Antibody edits against the DAC domain of DisA

The surface covered by this antibody Fv was a patch of loops and neighbouring helices on the DAC domain of the DNA integrity scanning protein DisA from Clostridioides difficile. It offered two adjacent aromatic side chains, with polar and charged groups around them.

Target sequence: NKNMLYALKMISPGTPLRLGLNNVLRAKTGGLIVIATNEDVMKIVDGGFAINAEYSPSYLYELAKMDGAIVLSGDVKKILFANAQLIPDYFIETSETGTRHRTAERVAKQTGAIVIGISQRRNVITVYRGNEKYVVEDISK

Starting antibody: VH: QITLKESGPTLVKPTQTLTLTCTFSGFSLTTFGMLASWIRQPPGKALEWLALIDDSDKKANNPSLKSRLTVTKDTSKNQVVLTMTNMDPVDTATYYCARLRLNGTFDYWGQGTLVTVSS VL: DIQMTQSPSSLSTSVGDRVTITCRASQGYSDSLAWYQQKPGKAPKLLIYEVSKLQSGVASRFSGSGSGTDFTFTISSLQPEDVATYFCQQYFTKDITFGQGTKLEIK

Here is the predicted structure of the unmutated complex.
């Protein structure tokens, strides 16, 4: 639970990351964001555009318009990749019904990293880390 | 540029063991996250998934056939091998190998090989 | 195990017509559905994945829609080269299953 608490602190209201996530929610594009808290994340990233730019909420918003995943540095100070394909282990079980969130859960279980799925239809942010999942609803935040 | 080719016998007698080989070109079976699969199609019928194997030799077989199927990989030859025991005329089909993408779809297929099982 | 049932089993129509094929899953899920085209004597070719996403190099006249248990494949204007059998595939579970196919003919 302390590992998930750390992830939730990172997306607390008012944080630069939360501001970016809210922008993506309002844009209704959906999103898949991976925070590379360890080196195993880069082993499962395929393709995409190397961005290597300072993180900003507006950059996250613009880049989330592309398909694929956005990869952030572990300290959330840089955007490393956009439009990246994540290749988690096929054999990892998931209870999610949609491809984006199934991928997010598998990556989190495999790597232990923080993975964030954004659902445009339900206006929610879902945080995955290890075997844990937390849904952040958009309205009262 | 990625191609797959099935090879093996086209005629097998009932009770015999079928061994089919799929040779990959333009793509290495050691590639991180790769999945290879065998699928068959009886004449005029639906495709039936048989087996898959990944880059780390993790495997899955169709539950209805699992005791009859063995899938293995020879990375030095860039080949995937299917062995199916106790063949029966109902196993007559075109056998394909295919690359399975992580999302679960098959993006590259071999040409297929028809295997007829008859006395 | 999720079973996929296609309809119709065969369809004969004219060049330029809109073609609609449906696929029904025995269990609901959101987007793990693909459509393949298979010409006689050939291996299937992936056209659409995740219900509605076109595979690279696939003509825009092909489209897909649906969710839950009911999925639809559409050819907006049939071309002579589209004569083939079309299959749906679920990949929500590891026990991958295919529809029985719809044979599409002209005339």
């Amino acid at each position: 639970n302390k590992n998930m608490l750390y992830a939730l602190k990172m997306i607390s209201p008012g944080t630069p990351l939360r501001l970016g996530l809210n922008n993506v929610l309002r844009a209704k594009t959906g999103g898949l964001i991976v925070i590379a808290t360890n080196e195993d994340v880069m082993k499962i990233v395929d393709g995409g555009f190397a961005i290597n730019a300072e993180y900003s909420p507006s950059y996250l918003y613009e880049l989330a318009k592309m398909d694929g995943a956005i990869v952030l540095s572990g300290d959330v100070k840089k955007i490393l990749f956009a439009n990246a394909q994540l290749i988690p282990d096929y054999f990892i079980e998931t209870s999610e019904t949609g491809t984006r969130h199934r991928t997010a859960e598998r990556v989190a279980k495999q790597t232990g990293a923080i993975v964030i799925g954004i659902s445009q239809r339900r206006n929610v942010i879902t945080v995955y880390r290890g075997n844990e999942k937390y849904v952040v609803e958009d309205i009262s935040k | 540029q990625i191609t797959l080719k099935e090879s093996g016998p086209t005629l097998v007698k009932p009770t015999q063991t079928l061994t089919l080989t799929c040779t990959f070109s333009g793509f290495s079976l050691t590639t991180f996250g790769m999945l290879a699969s065998w699928i068959r199609q009886p004449p005029g019928k639906a495709l039936e998934w048989l087996a898959l194997i990944d880059d780390s030799d993790k495997k899955a077989n169709n539950p209805s056939l699992k005791s009859r199927l063995t899938v293995t990989k020879d990375t030095s030859k860039n080949q995937v091998v299917l062995t199916m025991t106790n063949m029966d005329p109902v196993d007559t089909a075109t056998y394909y190998c295919a690359r399975l993408r992580l999302n679960g779809t098959f993006d590259y297929w071999g040409q297929g090989t028809l295997v007829t099982v008859s006395s | 195990d999720i079973q996929m049932t296609q309809s119709p089993s065969s369809l004969s129509t004219s060049v330029g017509d809109r073609v609609t094929i449906t696929c029904r899953a025995s269990q609901g899920y959101s987007d793990s559905l693909a459509w393949y085209q298979q010409k006689p004597g050939k291996a299937p070719k992936l056209l659409i994945y995740e219900v509605s996403k076109l595979q690279s190099g696939v003509a825009s006249r092909f489209s897909g829609s649906g969710s839950g248990t009911d999925f639809t494949f559409t050819i907006s204007s049939l071309q002579p080269e589209d004569v083939a059998t079309y299959f749906c595939q679920q990949y929500f579970t590891k026990d991958i299953t295919f529809g029985q196919g719809t044979k599409l003919e002209i005339k």

Binder residues are marked heavy or light and numbered sequentially along each chain, not by an antibody scheme. All structures and outcomes here came from computer predictions of the complex, and none was measured.

At the start, the target's aromatic pair, Y90 and F91, lay among the three heavy CDRs and CDR-L3. The light chain also covered target T97, G98, T99 and R102, while CDR-H1 reached the helical target residues K43 and I44. This antibody served as the first running best.

1. Two heavy edits, F to W at position 32 in CDR-H1 and K to R at position 58 in CDR-H2, made predicted binding much weaker. Heavy F32 had rested against target K43 and I44, while heavy K58 had contacted target F91 and formed a salt bridge with D89. The new complex could not be modelled reliably. Each edit preserved chemical character but added bulk, so either might have spoiled a close fit.

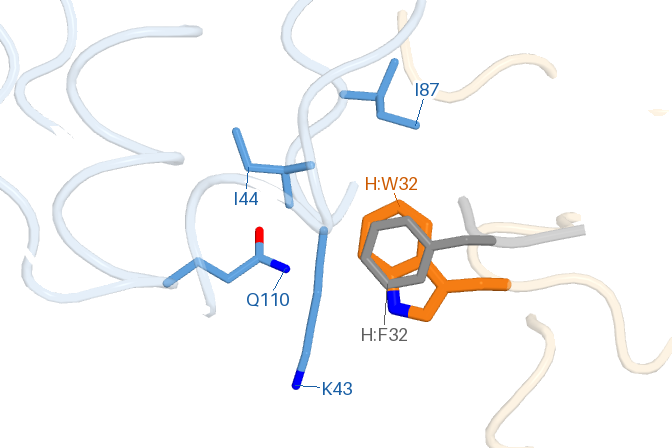
Heavy F to W at position 32, with the old side chain in gray, the new one in orange, and target K43, I44, I87 and Q110 in blue. Dashes in these pictures mark polar contacts in a single prediction; the text goes by what most predictions agree on, which may be fewer bonds.

2. With K to S at light position 53 in CDR-L2, the design came out far behind in the prediction. The lysine had only grazed target D67, and no dependable structure emerged for the serine version. Losing a positive charge near an aspartate may have mattered, although so slight a contact hardly explained so large a drop.

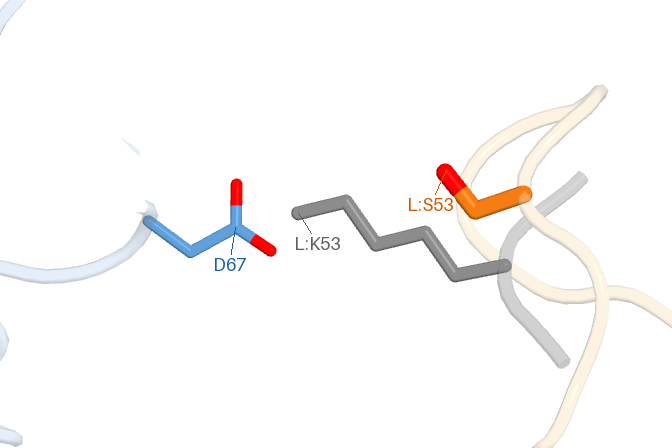
Light K to S at position 53, beside target D67.

3. The edit F to D at light position 92 in CDR-L3 was predicted to destabilize the complex. The phenylalanine had packed against target T97 and R102, with a backbone hydrogen bond to R102. An aspartate might seem a natural partner for that arginine, but it offered little surface to replace the ring. Its own contacts remained uncertain.

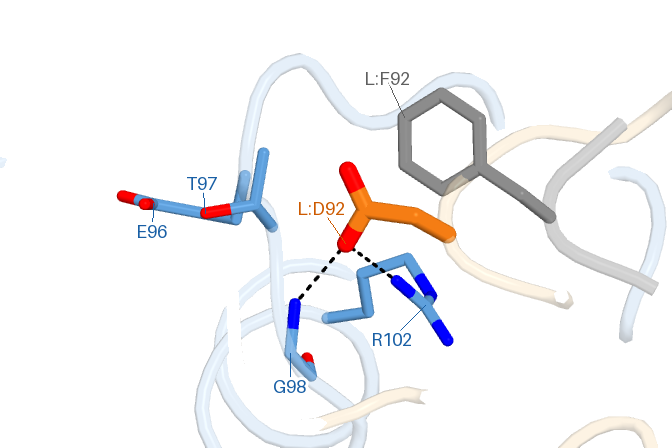
Light F to D at position 92, with target E96, T97, G98 and R102.

4. A design carrying A to F at heavy position 60 in CDR-H2 was predicted to bind much worse. The alanine had touched target F91, as had heavy L52, D54 and K58. The edited antibody could not be placed with confidence, but a reasonable inference was that this crowded spot had room for a methyl group and not for another ring.

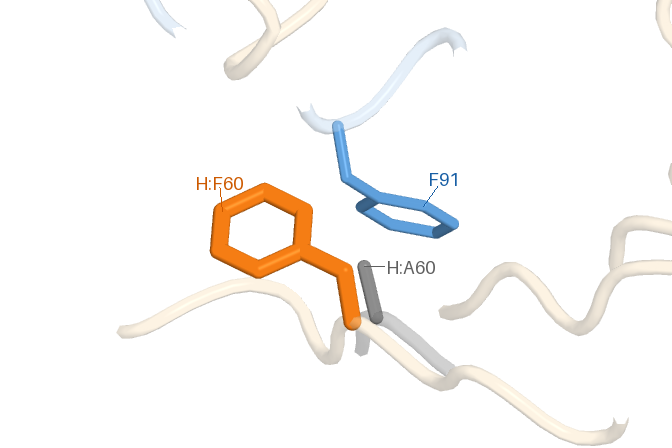
Heavy A to F at position 60, next to target F91.

5. Predicted binding was far weaker after F to W at light position 92. Tryptophan kept an aromatic surface where phenylalanine had met target T97 and R102, yet it yielded no trustworthy arrangement of the complex. Aromatic character alone was apparently not enough, and the larger double ring may have been difficult to accommodate.

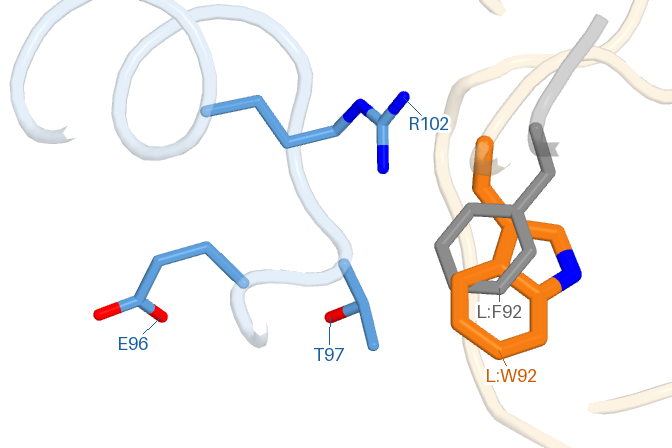
Light F to W at position 92, near target E96, T97 and R102.

6. In CDR-L1, D to T at light position 31 gave what was expected to be a much weaker binder. The aspartate had lain against target G98 and T99, hydrogen bonding to both the backbone and the side chain of T99. The new geometry was unresolved, but threonine's single hydroxyl on a branched carbon probably could not reproduce the carboxylate's hold on this loop.

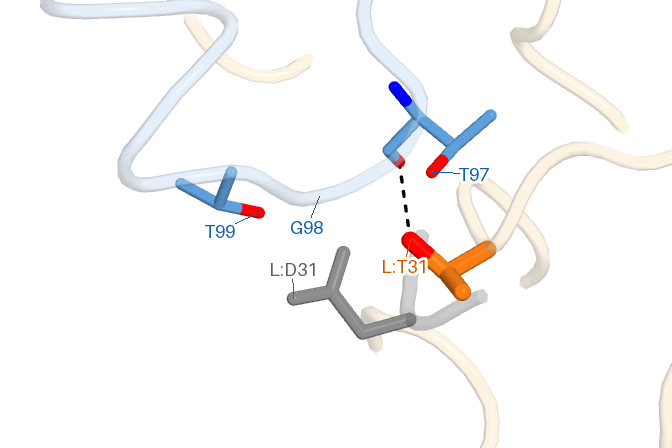
Light D to T at position 31, alongside target T97, G98 and T99.

7. The heavy edits L to I at position 35 in CDR-H1 and K to I at position 59 in CDR-H2 were together predicted to destabilize the complex severely. Heavy L35 had packed against target Y90, whereas heavy K59 had merely brushed F91. Branching closer to the backbone could have disturbed the fit against Y90, but with paired edits and no reliable structure, the cause stayed open.

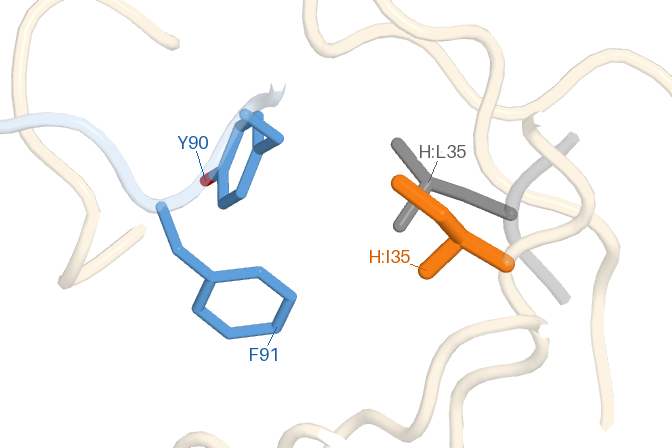
Heavy L to I at position 35, with target Y90 and F91.

8. The design with I to F at light position 96 in CDR-L3 fell far behind the running best in the prediction. Isoleucine had made only marginal contact with target Y90. A larger ring might have extended that contact, but the model settled on no convincing binding mode, perhaps because phenylalanine crowded the other residues around Y90.

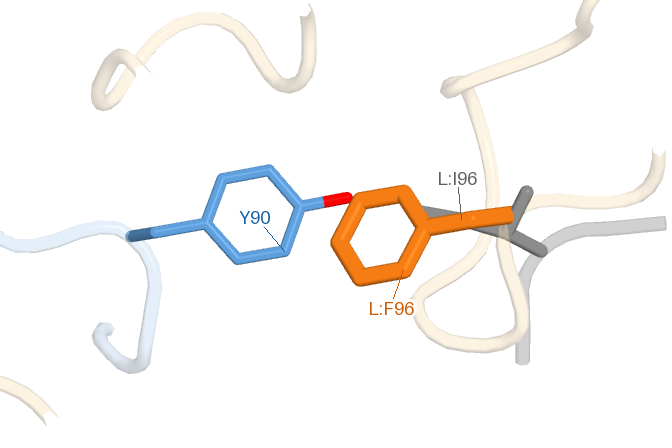
Light I to F at position 96, beside target Y90.

9. In CDR-H3, L to W at heavy position 100 and R to Q at heavy position 101 made predicted binding weaker. Heavy L100 had leaned on target Y90, while heavy R101 had no consistent partner. The new contacts could not be established. Excess bulk beside Y90 was plausible, though the lost charge could also have contributed. The starting antibody remained the running best.

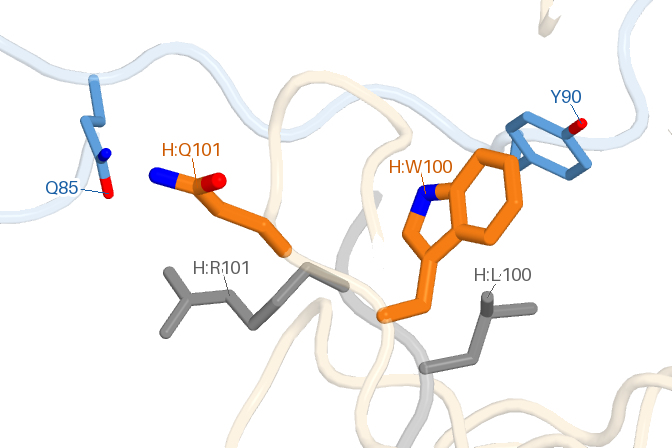
Heavy L to W at position 100 and R to Q at position 101, with target Q85 and Y90.

10. After L to Y at heavy position 102 in CDR-H3, predicted binding was much stronger. Tyrosine kept the leucine's packing against target I87 and P88 and added a hydrogen bond to the backbone of L86. This suggested that the site suited a side chain with a polar group better than a purely hydrocarbon one. Elsewhere, light S30 and F92 lost their packing against target T97, and light F92 also against R102. The edit was carried forward in the new running best.

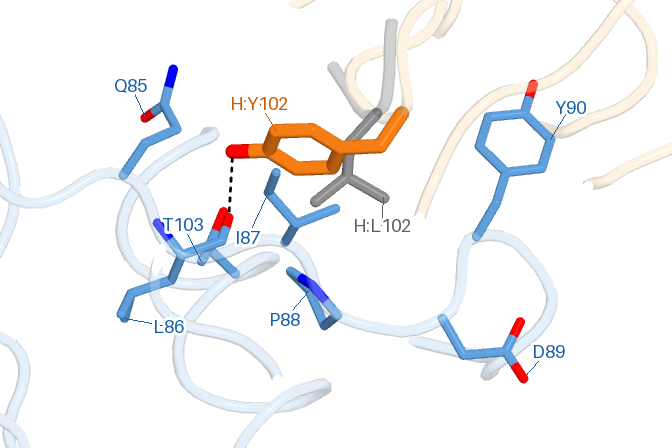
Heavy L to Y at position 102, among target Q85 through Y90 and T103.

11. With F to S at light position 92, the antibody was predicted to bind worse. In the running best, the phenylalanine had retained only its backbone hydrogen bond to target R102. Serine touched target T97 but lost that bond. Since aspartate and tryptophan had also fallen behind, phenylalanine seemed to have the size and shape that positioned this part of CDR-L3.

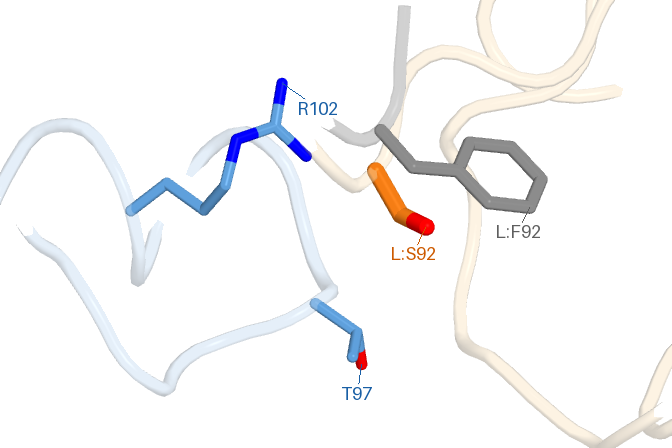
Light F to S at position 92, with target T97 and R102.

12. The edit Y to I at light position 29 in CDR-L1 came out ahead in the prediction. Tyrosine had only skimmed target T97 and R121, and isoleucine made no lasting target contact. However, light S30 and F92 regained their packing against target T97, and light F92 against R102, while heavy F32 lost a contact with target I87. The benefit was probably indirect, with the smaller side chain letting neighbouring residues settle. This design became the running best.

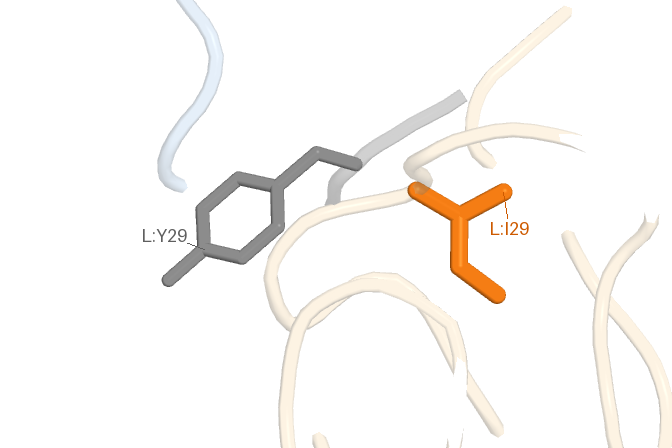
Light Y to I at position 29, with the old binder laid onto the new pose and no target residue close enough to be drawn.

13. Predicted binding was essentially unchanged by R to K at heavy position 101. Arginine had been at the fringe of target Q85 and Y90, and lysine found no steady partner, although light K53 gained contact with target D67. Either basic side chain appeared acceptable at this peripheral position, and the running best kept its arginine.

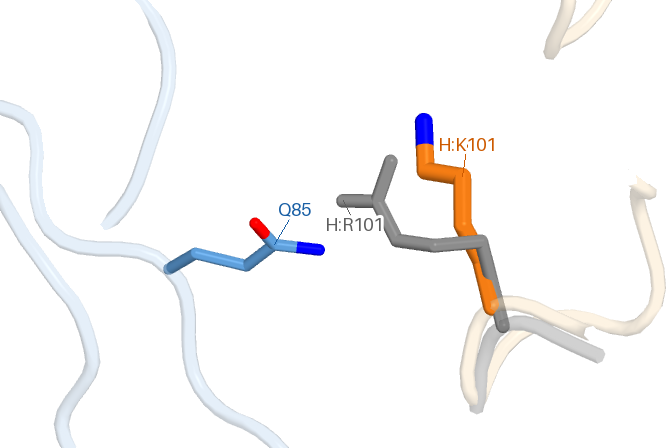
Heavy R to K at position 101, near target Q85.

14. Combining G to Q at heavy position 104 in CDR-H3 with K to L at light position 94 in CDR-L3 produced a design expected to be a far weaker binder. Glutamine packed against target Y90, which glycine had scarcely reached. Light K94 had contacted target Y90 and F91 and hydrogen bonded to the Y90 backbone, whereas leucine kept only the Y90 packing. Removing a positive charge near target R106 did not compensate, nor did new contacts from heavy F32 to target I87 and light K53 to target D67. The lost lysine interactions were a likely cause, but replacing a flexible glycine could also have strained CDR-H3.

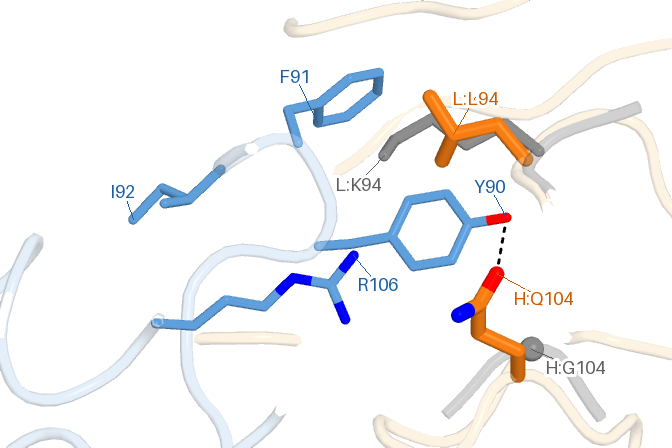
Light K to L at position 94 and heavy G to Q at position 104, with target Y90, F91, I92 and R106.

15. The design with Y to S at heavy position 102 finished about level with the running best in the prediction. By this stage tyrosine packed against target I87 and P88 without its earlier bond to L86. Serine kept only I87, but heavy R101 gained a salt bridge to target D46, and light K53 met target D67. The ring was therefore not essential: the shared hydroxyl may have suited the site, or the new contacts may have offset the lost packing. Tyrosine was retained.

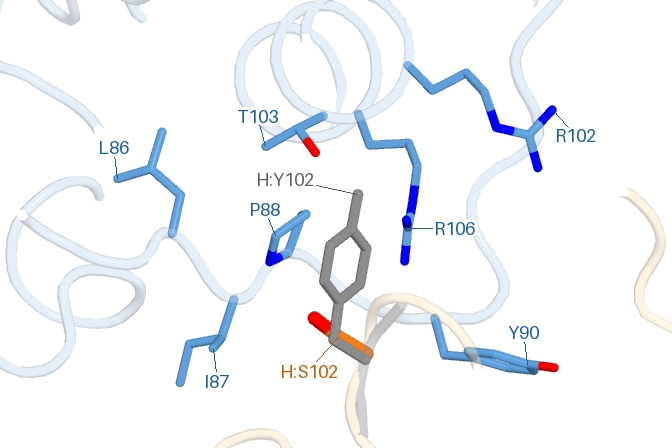
Heavy Y to S at position 102, with target L86, I87, P88, Y90, R102, T103 and R106.

16. Two light edits, E to Q at position 50 in CDR-L2 and K to F at position 94, were predicted to destabilize the complex greatly. Light E50 had lain against target T99, and light K94 had engaged Y90 and F91. No credible structure resulted. Like leucine, phenylalanine could not donate a side-chain hydrogen bond to the target backbone, though its effect could not be separated from that of neutralizing the glutamate.

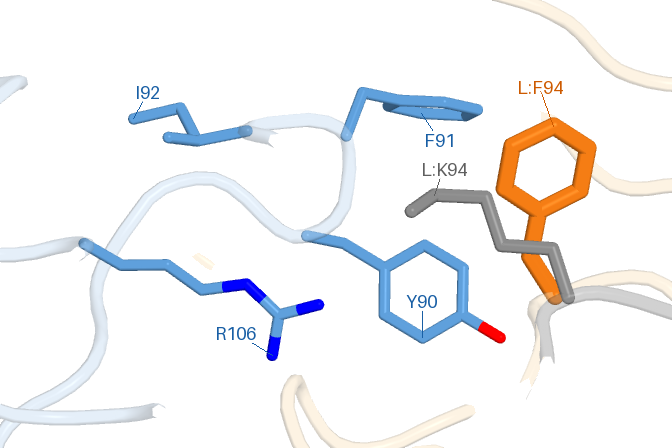
Light K to F at position 94, near target Y90, F91, I92 and R106.

17. With F to Y at heavy position 32 and Y to S at light position 91 in CDR-L3, the design was predicted to bind better. Heavy Y32 preserved the packing against target K43 and I44 and added a hydrogen bond to Q110. Light position 91 made only glancing contact with target R102 before and after. Heavy Y102 also gained packing against target Y90 and a hydrogen bond to R106, and light K53 contacted target D67. The added hydroxyl at heavy position 32 offered the most direct explanation, but neither edit was tested alone. Both were carried forward.

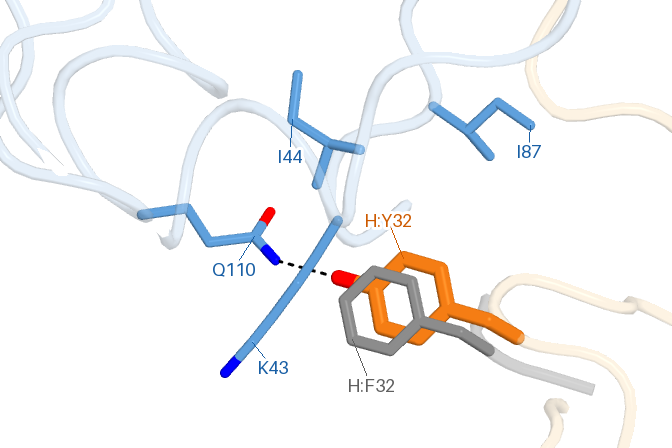
Heavy F to Y at position 32, with target K43, I44, I87 and Q110.

Design 17 was the best overall, with predicted binding much stronger than at the start. It carried heavy F to Y at position 32 and L to Y at position 102, together with light Y to I at position 29 and Y to S at position 91.

Final antibody: VH: QITLKESGPTLVKPTQTLTLTCTFSGFSLTTYGMLASWIRQPPGKALEWLALIDDSDKKANNPSLKSRLTVTKDTSKNQVVLTMTNMDPVDTATYYCARLRYNGTFDYWGQGTLVTVSS VL: DIQMTQSPSSLSTSVGDRVTITCRASQGISDSLAWYQQKPGKAPKLLIYEVSKLQSGVASRFSGSGSGTDFTFTISSLQPEDVATYFCQQSFTKDITFGQGTKLEIK

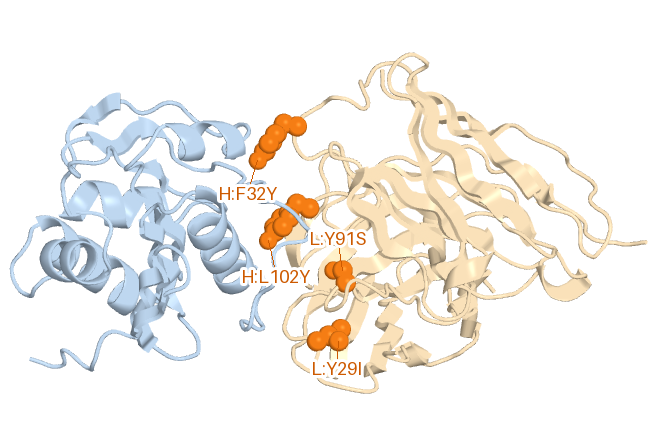
The whole final complex, with the target in pale blue, the binder in pale orange, and side chains that differ from the start as orange spheres.

The predictions favored a binder that enclosed target Y90 and F91 with leucines at heavy positions 35, 52 and 100 and lysines at heavy 58 and light 94. Salt bridges ran from heavy K58 to target D89 and from light K53 to target D67. On the light side, the preferred residues were a hydrogen-bonding aspartate at position 31 for target T99, phenylalanine at position 92 for target T97 and R102, and isoleucine over tyrosine at position 29.

Toward the target's helices, the predictions favored packing combined with a hydroxyl. In the final model, heavy Y32 hydrogen bonded to target Q110, and heavy Y102 to target T103 and R106, although serine had done about as well at heavy 102 in an earlier design. They disfavored new large rings around the target's aromatic pair, the tested replacements of light D31, K53 and F92, and designs lacking light K94. The evidence for heavy Y32, light K94 and some of those rings came only from paired edits and was correspondingly less certain.